Interviewer: What surface of the target does this antibody Fv cover?

Designer: It covers a set of strands and their bordering loops on a CHRD domain-containing protein from Deinococcus, where aromatic side chains lie among polar and charged ones. Every structure and binding change here comes from computer prediction, not from laboratory measurement.

Interviewer: The target sequence is: MQARTLILGVFSLILASCAQQVPAGTSGLFAKLQGSNVVPAVTTDAWGYANATLNGTDLNITGAFYRLSGKATSIELRQAKVGSNGGTVVCTLDIPEASREAKTGSFGKLCTAKDHGIQEDLVKTGNYYITVNTAANPAGEIRGQLGYE

The starting heavy and light chains, each numbered sequentially, are: VH: DVQLQESGPSLVKPSQTLSLTCSVTGDSVTSSMFSWIRKFPGNRLEYMGYVFYRGPTYYNPSLKSRISITRDTSKNQYYLDLNSVTTEDTATYYCANSFRDYWGQGTLVTVSA VL: DIVLTQSPATLSVTPGNSVSLSCRASQSVDSALHWYQQKSHESPRLLIKFASELASGIPSRFSGSGSGTDFTLSINSVETEDFGMYFCQQEELTPLTFGGGTKLEIK

Backbone model:
Amino acid sequence: MQARTLILGVFSLILASCAQQVPAGTSGLFAKLQGSNVVPAVTTDAWGYANATLNGTDLNITGAFYRLSGKATSIELRQAKVGSNGGTVVCTLDIPEASREAKTGSFGKLCTAKDHGIQEDLVKTGNYYITVNTAANPAGEIRGQLGYE
Amino acid sequence: DVQLQESGPSLVKPSQTLSLTCSVTGDSVTSSMFSWIRKFPGNRLEYMGYVFYRGPTYYNPSLKSRISITRDTSKNQYYLDLNSVTTEDTATYYCANSFRDYWGQGTLVTVSA
Amino acid sequence: DIVLTQSPATLSVTPGNSVSLSCRASQSVDSALHWYQQKSHESPRLLIKFASELASGIPSRFSGSGSGTDFTLSINSVETEDFGMYFCQQEELTPLTFGGGTKLEIK
Repeated sequence: MQARTLILGVFSLILASCAQQVPAGTSGLFAKLQGSNVVPAVTTDAWGYANATLNGTDLNITGAFYRLSGKATSIELRQAKVGSNGGTVVCTLDIPEASREAKTGSFGKLCTAKDHGIQEDLVKTGNYYITVNTAANPAGEIRGQLGYE
Repeated sequence: DVQLQESGPSLVKPSQTLSLTCSVTGDSVTSSMFSWIRKFPGNRLEYMGYVFYRGPTYYNPSLKSRISITRDTSKNQYYLDLNSVTTEDTATYYCANSFRDYWGQGTLVTVSA
Repeated sequence: DIVLTQSPATLSVTPGNSVSLSCRASQSVDSALHWYQQKSHESPRLLIKFASELASGIPSRFSGSGSGTDFTLSINSVETEDFGMYFCQQEELTPLTFGGGTKLEIK
């Protein structure tokens, strides 16, 4: 009964990963946060950005927001592809005390895969986004997908 | 921690292009924006521009037609080209990361005949 | 362009005393105002970001306050290593601009 063993051996070689892995020493993930990325789109002068790095399944996020319509009521990592809204919050990002009442400020958090259910393959394919929510725009004033390029 | 280092010529003749490289080493995980900033004699600082890892490049309007900021992410290098330099471009040139919490050591570039 | 005016241009202080450095913006920069220190022959070092957030590794004797157009960097009990140049920088509107600096020197 040799046929089963040869088939398994061939399939094991096919598990080699894609050539799209991020090289060591390159910049991590990036998101441009803007109103036109919100679903439905929001007209705002606000914008922002986020940096993130993926270490295994831990996602370390830092970023900034500028010229919000009011203070950020929450800043969230959510899972959905571009053009769709995620159902649940994956990770609520921290807003430092200096930025909690400001229209321009910083944010960040280490979102661990153990605590937040982050899936590495979904990060690598752009299926996580950051949204900055305000009272005027509780479903998001500015938004961006985290991506490598 | 992240380390940045500027490299390039220390002397450039007027009308030529000044070309500098910023090499980034160490843990670069917190940086998606890299900036070029210069300090003139007399302690005046100028923000020249920045580039995102993925996304737009920004240039100071005072330099708009002369400046180019580019990147090679496979080498973790960021480049400044400043065309048509004059003696007024003599300055110490710095690169810095997002939030400017890490800076290179700076490189003095003199523009002289 | 947003002009940042720092005062005084030079501040002489005896170590152990406290000082305040002023940065005034020509129009509102909200909280997007950062402070840097630059000692002789060194690169700038970020002290305060977003008006009042102390940067990583900066001693707690440094603090920042203000919003809108008027900002203050405070140093409680100045130490000898604190002498040098101090710059403010705004990030609210392009072009990004720096103040002219305050030199902190020993009295």

How would binding shift with heavy Y53L and heavy F99A? Y53 grazes target G28, Y148 and E149, while F99 rests on target G63 and A64.

Designer: It would likely weaken, so the starting design remains the reference, our best so far. The variant has no reliable placement. Both replacements remove aromatic rings, and losing F99's cover over small target residues may matter, but their effects can't be separated.

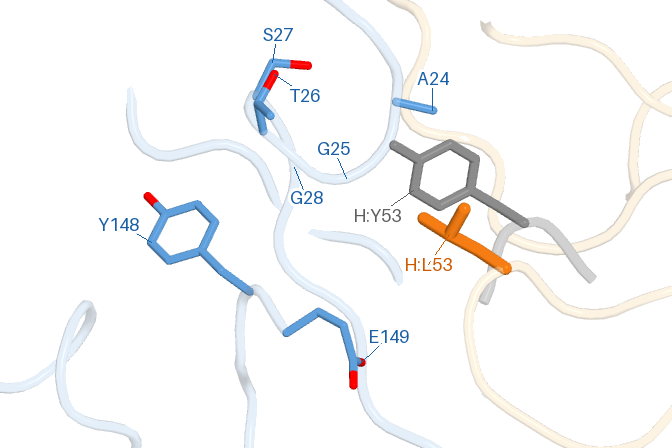
Heavy Y53L near target G28, Y148 and E149, with the old side chain gray, the new one orange and target residues blue. Each close-up shows one of several predicted models, with close polar atoms joined by dashes; the text counts only contacts that most of the models share.

Interviewer: Is binding preserved, improved or reduced following heavy M33L and heavy F52M? M33 brushes target Y49, and F52 lies against target F30 and Y49.

Designer: Improved, by prediction, and this becomes the reference. Neither new residue holds a steady contact. The binder shifts, gaining a backbone hydrogen bond from heavy S32 to target N51 while losing heavy T30's, along with heavy R54's contact with target Y148. These contacts don't explain the gain.

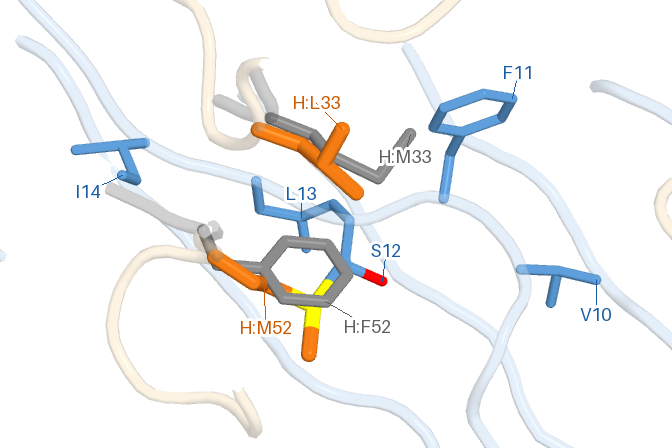
Heavy F52M and M33L, with the old binder laid onto the new pose, near target V10 through I14.

Interviewer: Can heavy S31Y with light E91F be regarded as beneficial? S31 skims target N51, and E91 lies against target Y66 and hydrogen-bonds to it.

Designer: No, the pair is predicted to be strongly detrimental, and no dependable pose emerges. Phenylalanine cannot accept Y66's hydrogen bond, and tyrosine may crowd position 31. The reference stands.

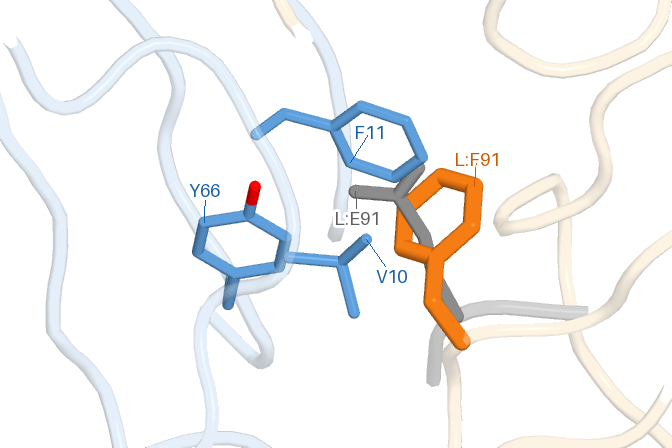
Light E91F with target V10, F11 and Y66.

Interviewer: Would a variant with heavy S32N and light E91D lose grip? S32 touches target F30 and hydrogen-bonds to target N51, and E91 has that bond to Y66.

Designer: No, its modelled grip tightens, and both carry forward. N32 keeps F30 but loses the N51 bonds, while D91 retains the Y66 bond. The binder shifts, bringing light D30 against target T104. The shorter acid may allow closer seating, though neither replacement can be credited alone.

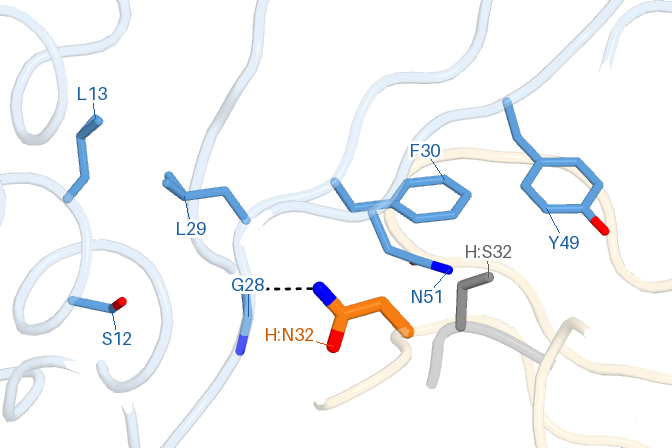
Heavy S32N among target G28, F30, Y49 and N51.

Interviewer: I'm tempted to drop heavy L33D with heavy R54G. In the current reference, L33 leans on target Y49 and R54 forms a salt bridge with target E149. Would I miss a better binder?

Designer: No, drop it; predicted binding falls sharply and the placement is uncertain. Glycine gives up the salt bridge, and aspartate puts a charge where a hydrophobic side chain meets a ring. Either could be costly.

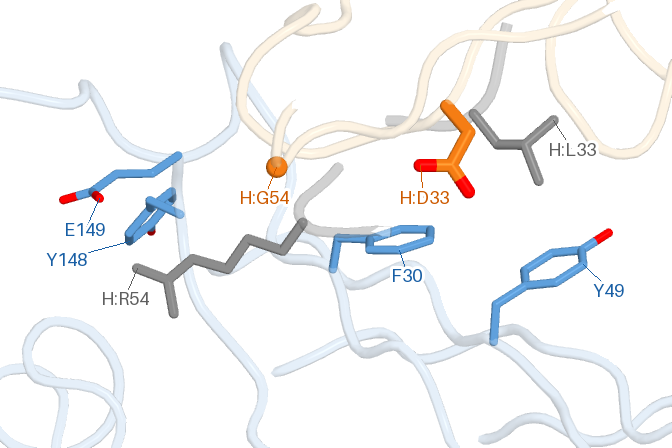
Heavy R54G and L33D, laid onto the earlier pose, beside target F30, Y49, Y148 and E149.

Interviewer: Should heavy R54G with light F50M go into affinity maturation? R54 pairs with E149, and F50 covers target Y66, T104, G105 and S106.

Designer: No; it seems to undermine predicted binding severely, leaving no trustworthy pose. R54G is common to both of these losses, which casts suspicion on it, but flexible methionine may also be a poor substitute for F50's flat ring.

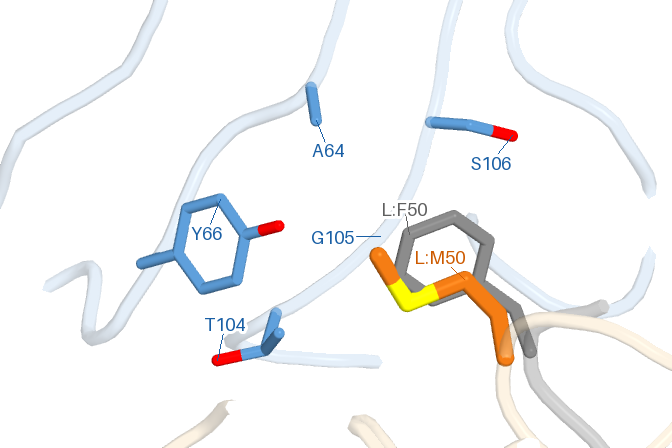
Light F50M over target A64, Y66, T104, G105 and S106.

Interviewer: How would binding shift with heavy S28A and heavy R100E? Neither original residue keeps steady contact with the target.

Designer: It would probably stay about the same, so the reference is unchanged. In a shifted pose, A28 grazes target T26, and E100 grazes target N51 and T62. Such glancing contacts presumably contribute little, even with a charge reversed.

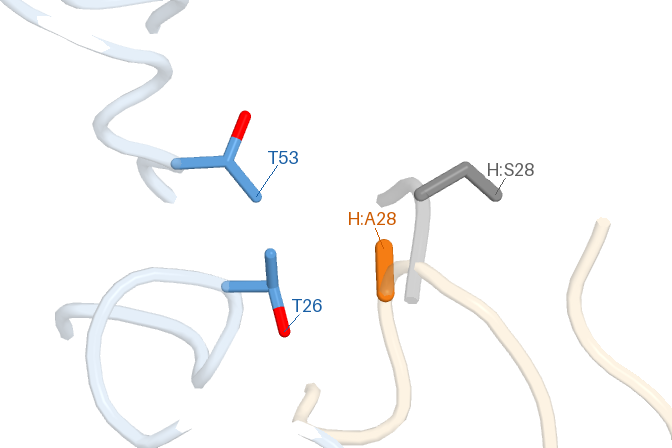
Heavy S28A, with the old binder laid onto the new pose, near target T26 and T53.

Interviewer: What happens to binding following heavy S98N and light D91S? S98 sits against target Y49 and hydrogen-bonds to target N51, while D91 bonds to Y66.

Designer: It is greatly reduced in the prediction, with no credible pose, so neither is kept. Asparagine may be too large at 98, and serine may be too short or too weak an acceptor for Y66.

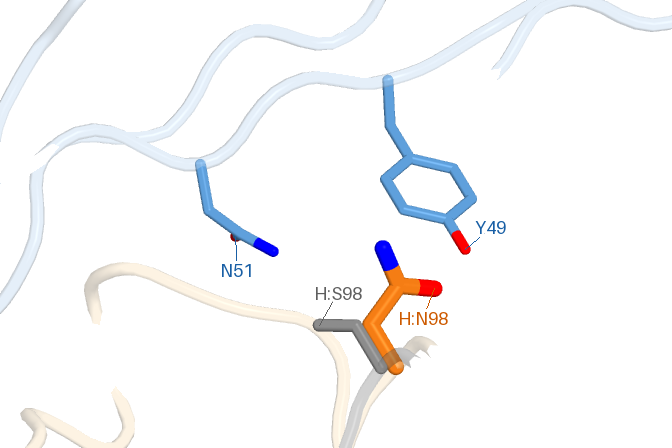
Heavy S98N, laid onto the earlier pose, beside target Y49 and N51.

Interviewer: Are heavy S28T and heavy T30Y beneficial? S28 has no steady partner, and T30 lightly touches target T26, N51 and T53.

Designer: No, they are computed to be very detrimental and are set aside. The binder moves, and neither new residue finds a lasting contact. The bulky tyrosine may disturb the loop's fit, though the contacts alone don't explain so large a loss.

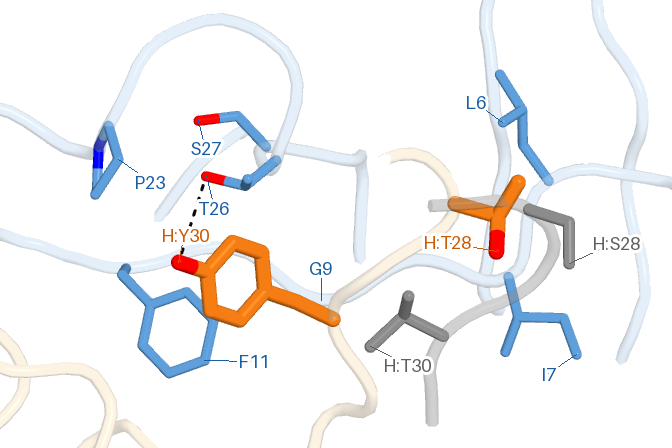
Heavy T30Y and S28T near target F11, P23, T26 and S27.

Interviewer: Would heavy P56E with light L93D loosen the grip? P56 rests against target K32, and L93 makes no consistent contact.

Designer: No, the predicted grip tightens, giving a new reference. E56 keeps the K32 contact and adds a salt bridge, D93 pairs with target R67, and heavy framework R71 gains a bridge to target E149. Matching acids to the target's basic residues probably helps.

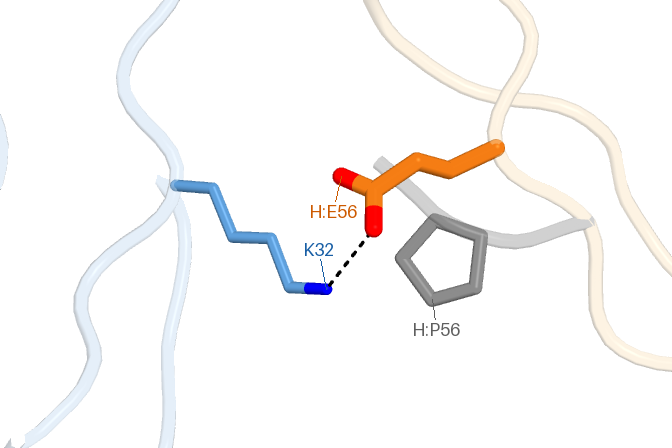
Heavy P56E beside target K32.

Interviewer: Would dropping light A32G with light L96Y mean missing a better binder? A32 lies against target T104, and L96 has no regular contact.

Designer: Yes, keep it; it is expected to bind better and becomes the reference. G32 only brushes T104, and Y96 just reaches target W47. Removing a methyl group and adding a ring may ease the fit, but such faint contacts leave the reason unclear.

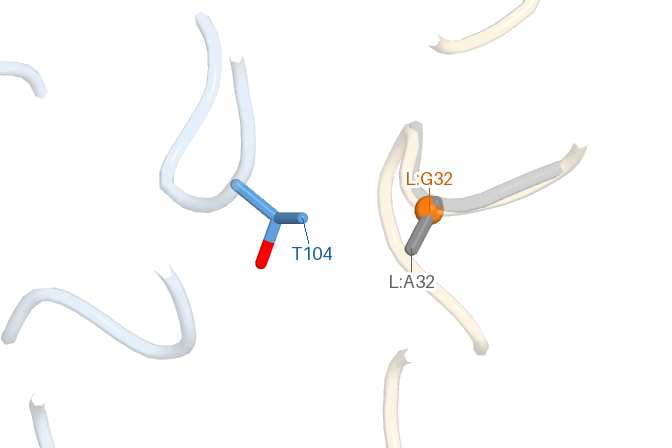
Light A32G next to target T104.

Interviewer: Should heavy S31N with heavy Y53D go into maturation? S31 now sits against target G28, and Y53 against target F30 and E149.

Designer: No; modelled binding declines. N31 only skims target N51, and D53 has no stable contact. As the binder shifts, heavy N32 and R54 gain contact with F30, but heavy T30 loses its contact with E149 and R54 its backbone bond there. Trading a ring for an acid near that glutamate plausibly hurts.

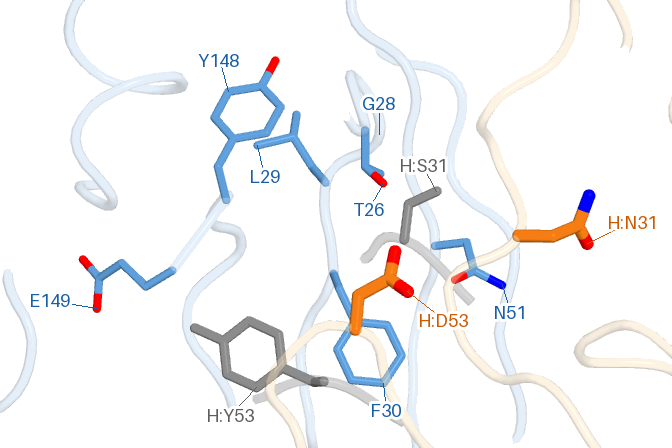
Heavy Y53D and S31N among target G28, F30, N51, Y148 and E149.

Interviewer: How would binding shift with heavy F99Y and light F50L? F99 rests on target G63, and F50 spans target A64, Y66 and T104 through S106.

Designer: It would likely weaken greatly, and the pose is unreliable, so the reference holds. Leucine lacks F50's broad face, and tyrosine's hydroxyl may not fit near G63. Either could be responsible.

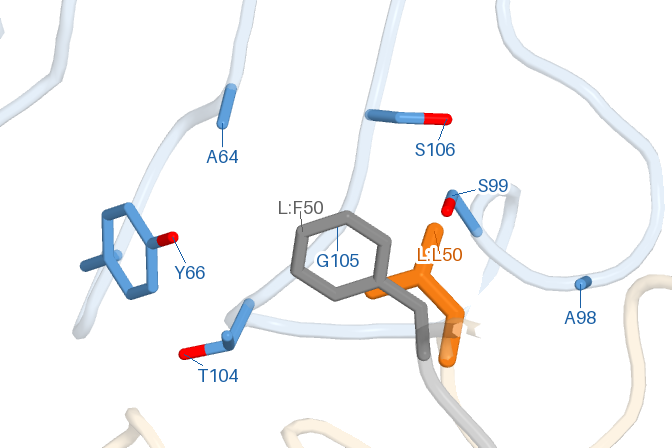
Light F50L, laid onto the earlier pose, over target A64, Y66 and T104 through S106.

Interviewer: Is binding preserved following heavy S31R and heavy M52F? S31 contacts target G28, and M52 now nestles among target F30, K32 and W47.

Designer: It is predicted to be reduced, so neither is adopted. R31 still meets G28, while F52 touches target F11, F30 and K32 but not W47. The pose moves, and heavy S98 loses a backbone bond to target Y49. Methionine may adapt to this spot better than a rigid ring, though arginine's bulk could also be the cause.

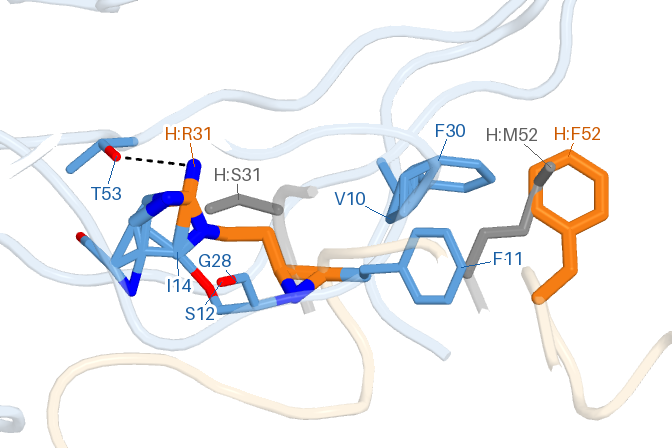
Heavy S31R and M52F near target F11, G28, F30 and T53.

Interviewer: Which design comes out best overall?

Designer: The one carrying heavy S32N, M33L, F52M and P56E, with light A32G, E91D, L93D and L96Y. Its interface is confidently modelled, and its predicted binding is far better than the start's.

Its sequences are: VH: DVQLQESGPSLVKPSQTLSLTCSVTGDSVTSNLFSWIRKFPGNRLEYMGYVMYRGETYYNPSLKSRISITRDTSKNQYYLDLNSVTTEDTATYYCANSFRDYWGQGTLVTVSA VL: DIVLTQSPATLSVTPGNSVSLSCRASQSVDSGLHWYQQKSHESPRLLIKFASELASGIPSRFSGSGSGTDFTLSINSVETEDFGMYFCQQDEDTPYTFGGGTKLEIK

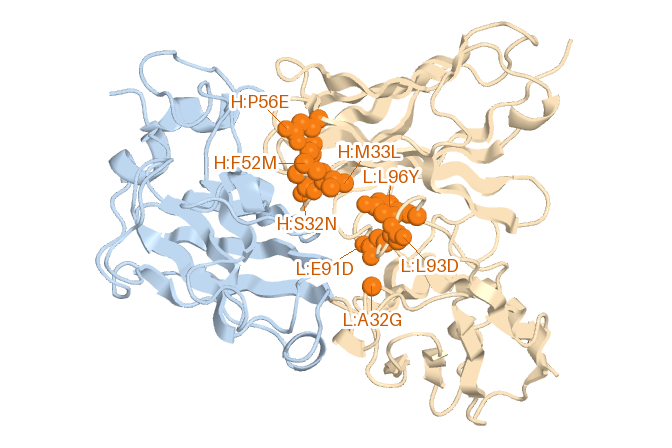
The whole final complex, with the target pale blue, the binder pale orange and side chains that differ from the start as orange spheres.

Interviewer: So what does this target want from a binder?

Designer: The predictions favor hydrophobic cover for its strands: heavy L33 on target Y49, flexible heavy M52 by F30 and W47, aromatic heavy Y53 on F30, and phenylalanines at heavy 99 over G63 and light 50 over Y66 and T104 through S106. Heavy 31 and 98 seem best kept small.

They also favor complementary polar partners: heavy E56 for target K32, heavy R54 and R71 for E149, and an acid at light 91 for Y66. Light D30, E53 and E92 supply hydrogen bonds to target R67 and the stretch around T104. Light D93 may help, but its salt bridge is not among the final design's established contacts.

The predictions discourage bulk at heavy 30 and 31, acids at heavy 33 and 53, and replacing heavy R54, heavy F99 or light F50. Because every variant pairs its replacements, each of these preferences remains an inference.